Engineer: This site on an antibiotic biosynthesis monooxygenase from the Terrabacteria group mixes acidic, basic and greasy side chains across helices and strands. How does a nanobody cover the nonpolar parts while satisfying the charges and backbone groups among them?

The target is: MGYVLAVEWTAKAGQGDRIAEIQREFAPLARQEPGCRKFFVSRSGDDPDVFFLYEEYDDEAAFDAHLETPHFDRLIRGAALDLLAGSQKAIYEPLD

The starting nanobody is: QVQLVESGGGLVQAGGSLRLSCAASRRINAFNYMAWFRQAPGKEREFVAKIDFYRGTTTYGDSVKGRFTISRDKGKNTVYLQMDSLKPEDTAVYYCAASNNLNEEVDEDDIQYWGQGTQVTVSS

Computed backbone of the complex, before any changes:
Amino acid sequence: MGYVLAVEWTAKAGQGDRIAEIQREFAPLARQEPGCRKFFVSRSGDDPDVFFLYEEYDDEAAFDAHLETPHFDRLIRGAALDLLAGSQKAIYEPLD
Amino acid sequence: QVQLVESGGGLVQAGGSLRLSCAASRRINAFNYMAWFRQAPGKEREFVAKIDFYRGTTTYGDSVKGRFTISRDKGKNTVYLQMDSLKPEDTAVYYCAASNNLNEEVDEDDIQYWGQGTQVTVSS
Repeated sequence: MGYVLAVEWTAKAGQGDRIAEIQREFAPLARQEPGCRKFFVSRSGDDPDVFFLYEEYDDEAAFDAHLETPHFDRLIRGAALDLLAGSQKAIYEPLD
Repeated sequence: QVQLVESGGGLVQAGGSLRLSCAASRRINAFNYMAWFRQAPGKEREFVAKIDFYRGTTTYGDSVKGRFTISRDKGKNTVYLQMDSLKPEDTAVYYCAASNNLNEEVDEDDIQYWGQGTQVTVSS
């Protein structure tokens, strides 16, 4: 059993490079979390302010723990959220 | 499709308390925030409280600050509104709302999902 999020981030106009910089630091830290199985960030080829995140955790509790990490607080709450215009999220179960 | 179902409304005397619940058909972590709004007869719908899951913050409308508390149940897809020191002017239909918007300010136009509402009546 697993807990998958498909997330789209839209940066405020012209803030895509800052979001990319933040995510280059954040994604490796997220992958080191004990309950994080996968954490991949991709930037849209059509719009440099748009990003796709694939996140996979052992369960919902592992995702909740992810939100409570010091690196989430520093890099997402303390930096990225102020640069974002919006987010869309959907929750899935892995079939493997 | 997302459903939000409010419960816990009713009749209470001024100075009393009520606790509203909003059960989501989806895990609430799929939203960026959830909120409560209310609408009294003949008035515009107004913001009451917001719980922001990404920022980890709560915010309140000026008229309810200090009397109302929004919270979540980590083990359930439920958000609560604890309403203390109720006044007749708190009489309204209370709506649960959810949004993927990341703005700190709450704008009714940013709400993607609305509950059907629950009536709260505060008698003097």

Analyst: All structures and binding effects here are computed, not measured. Numbering runs sequentially along each chain, without an antibody scheme. Each mutant is compared with the baseline, the best design so far.

Engineer: Take R to P at position 27, in the binder's CDR1. The arginine lies against target Y3 and forms a salt bridge with E60.

Analyst: Predicted binding is about the same, so R27 stays. Proline touches target I91 instead, and binder K74 gains a salt bridge with D64. New contacts may offset the lost ones.

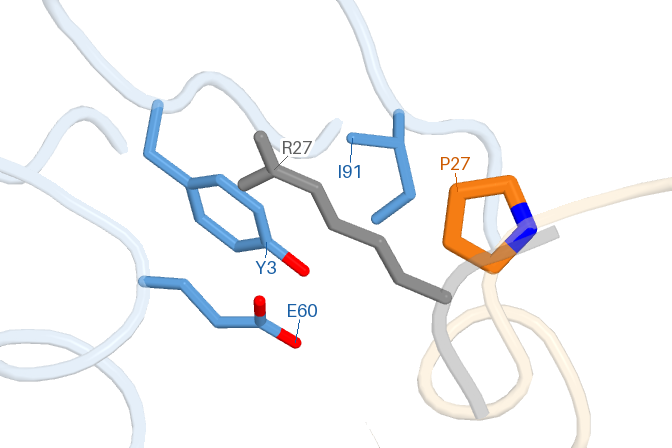
R to P at position 27 near target Y3, E60 and I91, with the old side chain gray, the new one orange and target residues blue. The close-ups each come from a single predicted structure, whose polar contacts are dashed; some don't hold up in repeat predictions, and the text doesn't count them.

Engineer: What about A to Y at position 30? This CDR1 alanine touches target I91.

Analyst: That is predicted to boost binding, and becomes the baseline. Tyrosine reaches both Y3 and I91, and makes a backbone hydrogen bond with target K89. The ring probably covers nonpolar strand surface that a methyl group cannot. Nearby, binder N29 gains contact with D64 and L67.

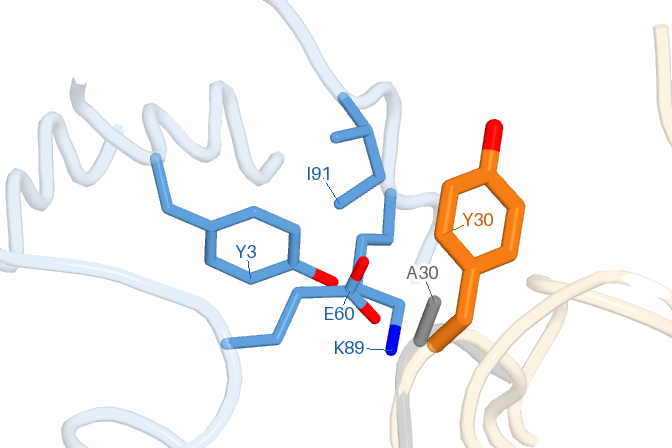
A to Y at position 30 with target Y3, E60, K89 and I91, the old binder laid onto the new pose.

Engineer: And Y to W at position 30, where tyrosine now meets Y3, I91 and K89?

Analyst: The modelled interaction gets weaker, so tyrosine remains. Tryptophan keeps the same partners, but binder N29 loses target F63. Perhaps the larger ring nudges the loop out of place.

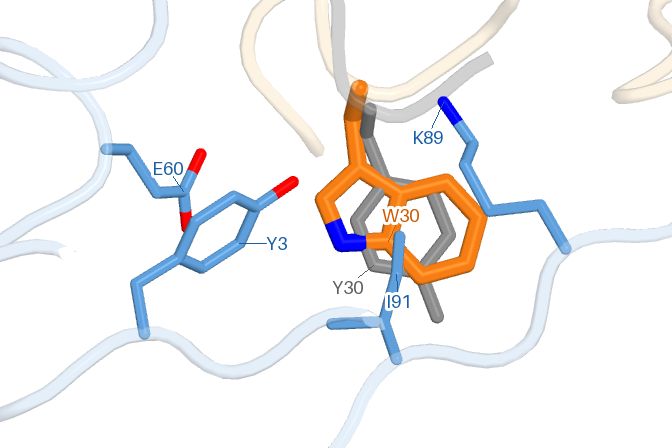
Y to W at position 30, beside target Y3, E60, K89 and I91.

Engineer: Consider R to Y at position 27. In this baseline, arginine rests against target E60 and A61 and pairs with D64.

Analyst: It ranks far lower and is dropped. Tyrosine touches Y3 and E60 without a salt bridge, and binder L102 loses its backbone hydrogen bond to target S87. Since proline was tolerated earlier, I suspect the bulky, rigid ring matters more than the missing charge.

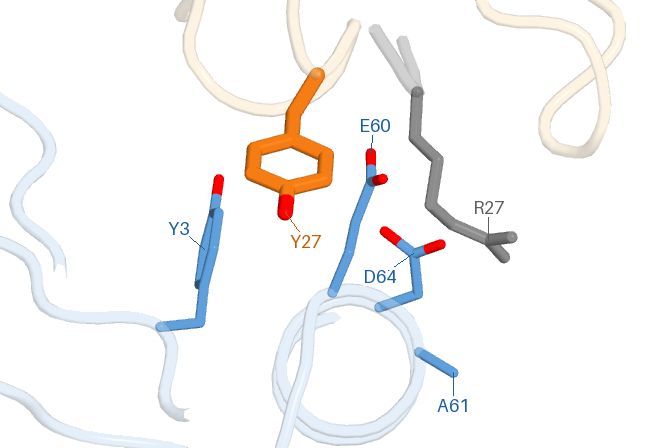
R to Y at position 27, with target Y3, E60, A61 and D64.

Engineer: How does Y to Q at position 30 fare, replacing the ring against Y3 and I91?

Analyst: It is a much poorer predicted binder, and Y30 stays. Glutamine keeps the backbone bond with K89 but loses Y3 and I91, and the link from binder L102 to S87 goes too. A flexible amide seems a poor cover for this nonpolar patch.

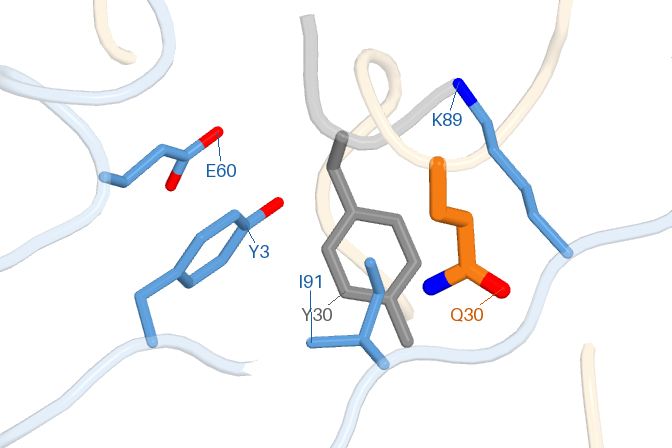
Y to Q at position 30, near target Y3, E60, K89 and I91.

Engineer: This mutant combines R to Y at position 26 with Y to I at position 54. Binder R26 pairs with target E60. Y54, in CDR2, nestles against F63, L67 and F72, hydrogen bonds to K89, and has a backbone bond with R77.

Analyst: The pair is strongly disfavored by the calculation, and neither is kept. Y26 makes no lasting contact. I54 retains L67, F72 and R77 and adds L81, but loses F63 and K89. Either change could be responsible.

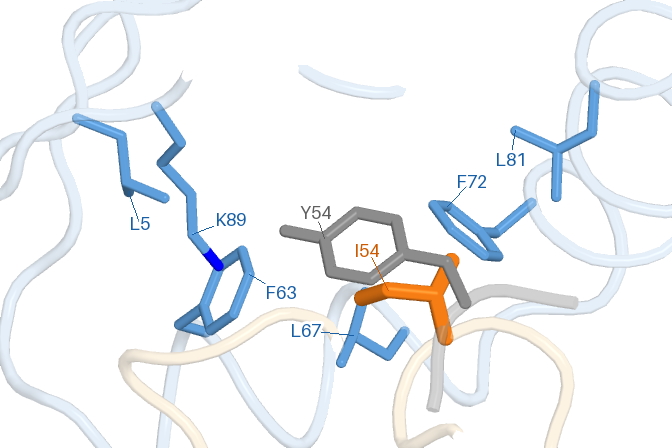
Y to I at position 54, among target L5, F63, L67, F72, L81 and K89.

Engineer: In CDR3, what of N to R at position 103? The asparagine only grazes target A85, G86 and S87.

Analyst: This ranks higher and joins the baseline. Yet the arginine has no persistent partner on the target, so the contacts do not explain the gain.

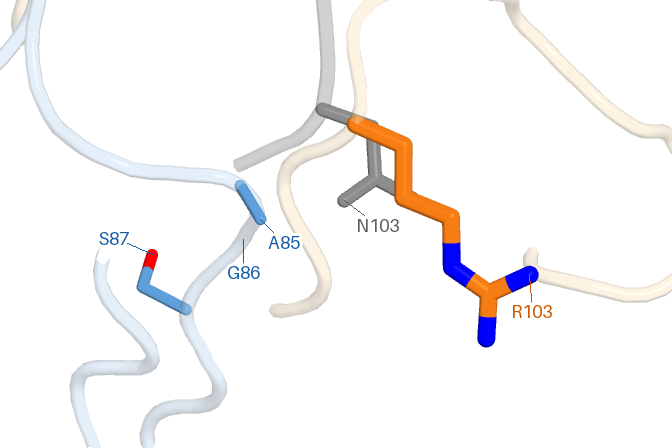
N to R at position 103, with target A85, G86 and S87.

Engineer: Then N to L at position 100? This CDR3 asparagine leans on target K89, and their backbones share a hydrogen bond.

Analyst: The modelled interaction is essentially unchanged, so N100 stays. Leucine preserves both contacts, although binder Y54 loses its hydrogen bond to K89. A backbone bond needs no side-chain amide, which may explain why a similarly sized residue serves.

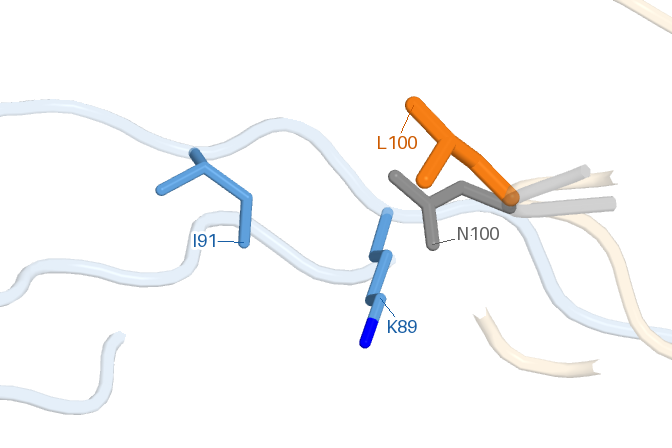
N to L at position 100, beside target K89 and I91.

Engineer: And N to Y at position 100, starting from those same contacts with K89?

Analyst: That is predicted to diminish binding sharply, and is set aside. Tyrosine still touches K89, but its backbone bond is with S87. Binder N29 and L102 lose their backbone bonds to the strand, while L102 moves against target W9, L81 and L84. The ring plausibly displaces the loop, and the added greasy contacts do not compensate.

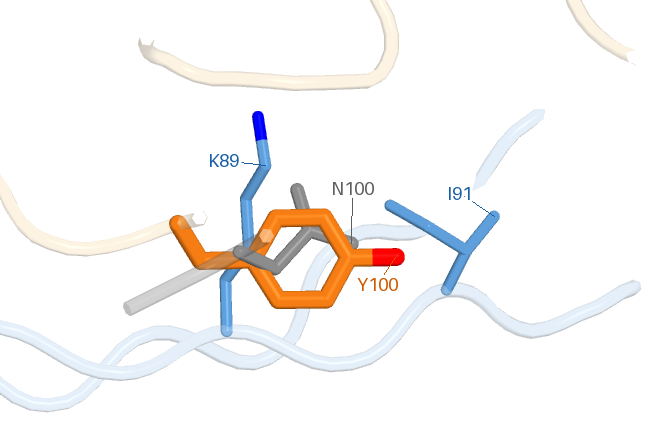
Y to be found in place of N at position 100, with target K89 and I91.

Engineer: Take Y to G at position 54 together with N to R at position 101. Y54 contacts target F63, L67, F72, R77 and K89, while N101 merely brushes S87 and Q88.

Analyst: The mutant ranks about level, leaving the baseline as it is. Glycine keeps only the backbone bond with R77, R101 remains peripheral, and binder Y30 loses its bond with K89. The contacts do not explain why removing the ring costs so little, and compensation by R101 cannot be excluded.

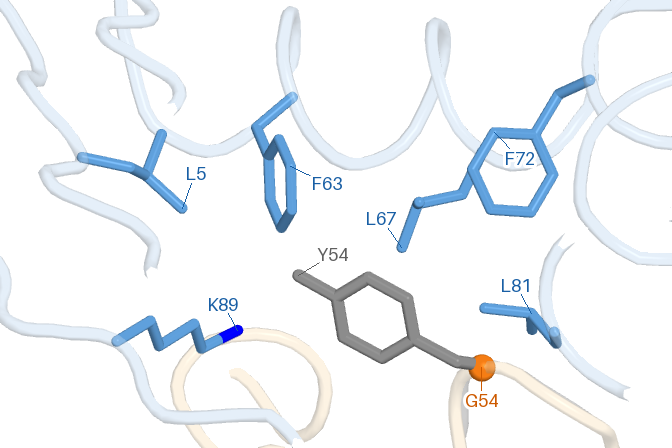
Y to G at position 54, with target L5, F63, L67, F72, L81 and K89.

Engineer: What does F to Y at position 31 do? In the baseline, this CDR1 ring has only slight contact with target K89.

Analyst: The modelled interaction gets much weaker, so F31 stays. Tyrosine is equally marginal at K89, and binder Y54 loses F63. The added hydroxyl may disturb how the loops fit together, but the contacts hardly account for so large an effect.

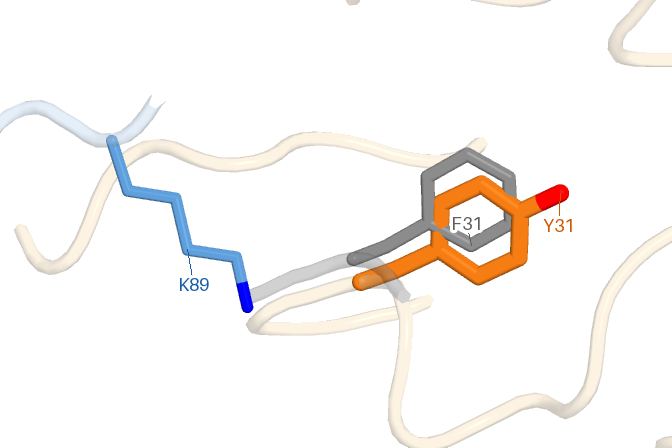
F to Y at position 31, near target K89.

Engineer: How about Y to F at position 54? That removes the hydroxyl from the residue meeting F63, L67, F72, R77 and K89.

Analyst: It ranks far lower and is not kept. Phenylalanine retains only L67. The hydroxyl may orient the ring through K89, but it cannot be universally required, given the glycine mutant. A bulky group lacking a polar anchor may be the problem, which would also fit isoleucine.

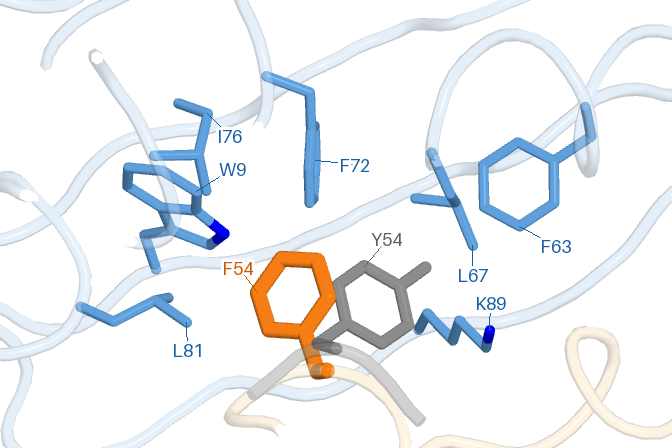
Y to F at position 54, among target W9, F63, L67, F72, I76, L81 and K89.

Engineer: Consider G to R at position 56 with L to W at position 102. G56, in CDR2, has no regular target contact, and L102, in CDR3, bonds backbone to backbone with S87.

Analyst: This is a much better predicted binder, and both changes enter the baseline. R56 forms a salt bridge with target E68 and lies against R77, despite their like charges. W102 keeps the S87 bond and spreads over L84, A85 and G86, where small residues probably leave room for a broad ring. Binder Y54 also settles against K89. This mutant alone cannot divide the credit.

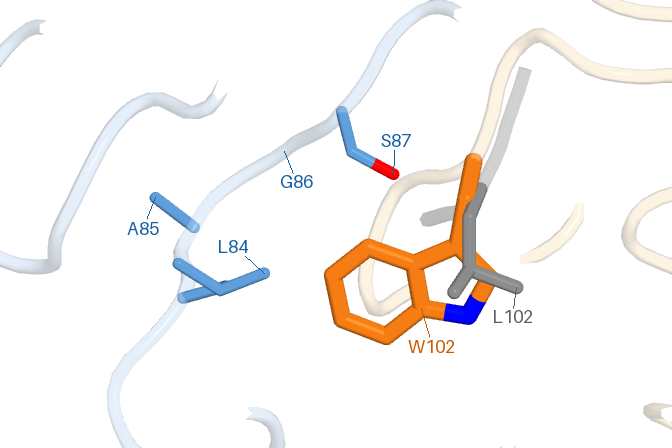
L to W at position 102, with target L84, A85, G86 and S87.

Engineer: What follows from R to L at position 56, replacing the arginine that pairs with E68 and adjoins R77?

Analyst: Predicted binding hardly moves, and R56 remains. Leucine still touches R77, losing both the salt bridge and the repulsion, which may cancel. The charge looks dispensable, though contact with R77 could still contribute.

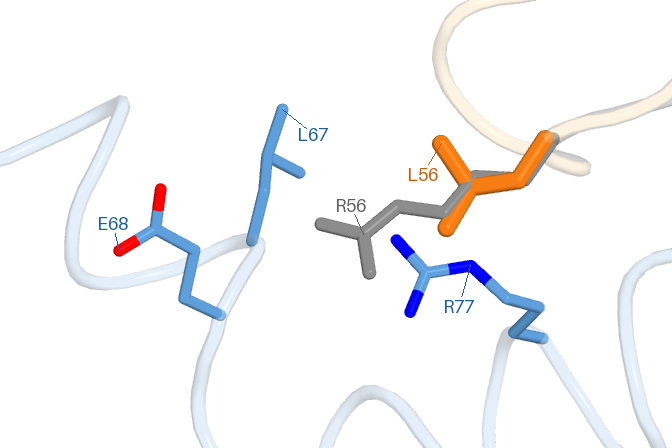
R to L at position 56, near target L67, E68 and R77.

Engineer: And R to G at position 27, removing the side chain that meets E60, A61 and D64?

Analyst: The calculation has no clear preference, so arginine stays. Glycine makes a backbone hydrogen bond with E60, while binder R26 loses its salt bridge there. As with proline, a compact residue is tolerated, suggesting these charge pairs are replaceable.

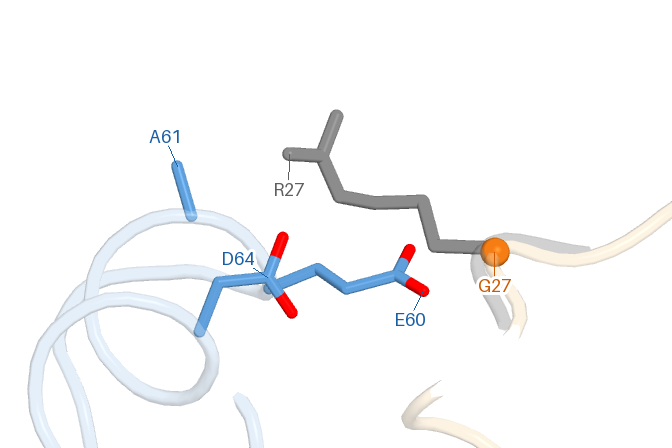
R to G at position 27, with target E60, A61 and D64.

Engineer: What about Y to E at position 54? Tyrosine sits against F63, L67, F72 and K89, with hydrogen bonds involving K89 and R77.

Analyst: It ranks about the same, and the baseline keeps Y54. Glutamate gives up the nonpolar contacts, holds the R77 backbone bond and forms a salt bridge with K89, while binder Y30 loses its bond with that lysine. Charge pairing may substitute for the ring's contacts.

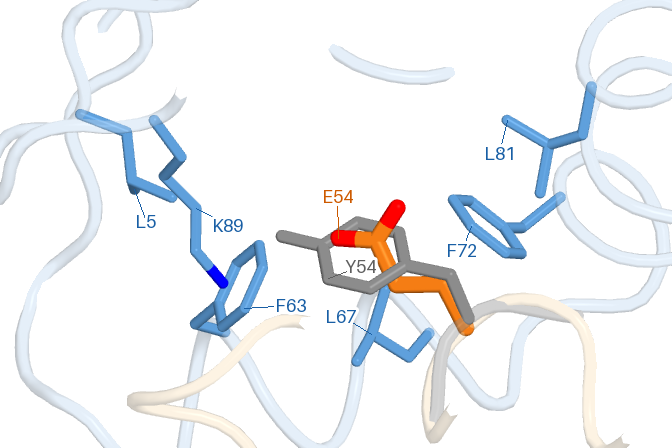
Y to E at position 54, among target L5, F63, L67, F72, L81 and K89.

Engineer: Which design comes out best overall?

Analyst: The one carrying Y30, R56, W102 and R103, a much better predicted binder than the start.

Its sequence is: QVQLVESGGGLVQAGGSLRLSCAASRRINYFNYMAWFRQAPGKEREFVAKIDFYRRTTTYGDSVKGRFTISRDKGKNTVYLQMDSLKPEDTAVYYCAASNNWREEVDEDDIQYWGQGTQVTVSS

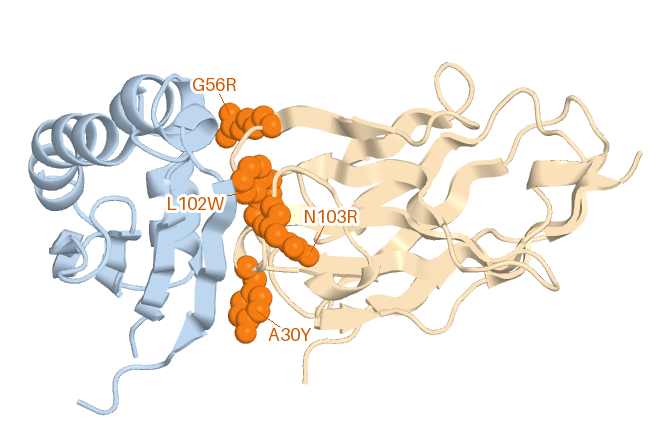
The final complex, with the target pale blue, the binder pale orange and side chains that differ from the start as orange spheres.

Engineer: So what does this target want from a binder?

Analyst: The predictions favor a binder that hydrogen bonds to the strand at target S87 and K89, through binder positions 29, 30, 100 and 102, and covers the neighboring nonpolar surface. At 30, they prefer tyrosine over Y3 and I91. They favor tryptophan at 102 over L84 to G86, tested only alongside arginine at 56, where leucine does as well. Arginine at 103 is favored for unclear reasons.

At 54, between the helical residues and K89, they accept tyrosine or glutamate, and glycine in a paired change. Salt bridges from 26, 27 and 56 appear negotiable. The predictions argue against tyrosine at 27, 31 or 100, glutamine or tryptophan at 30, and phenylalanine, possibly also isoleucine, at 54. They also favor preserving the backbone bond between binder 102 and target S87, whose loss accompanies several of the largest predicted drops.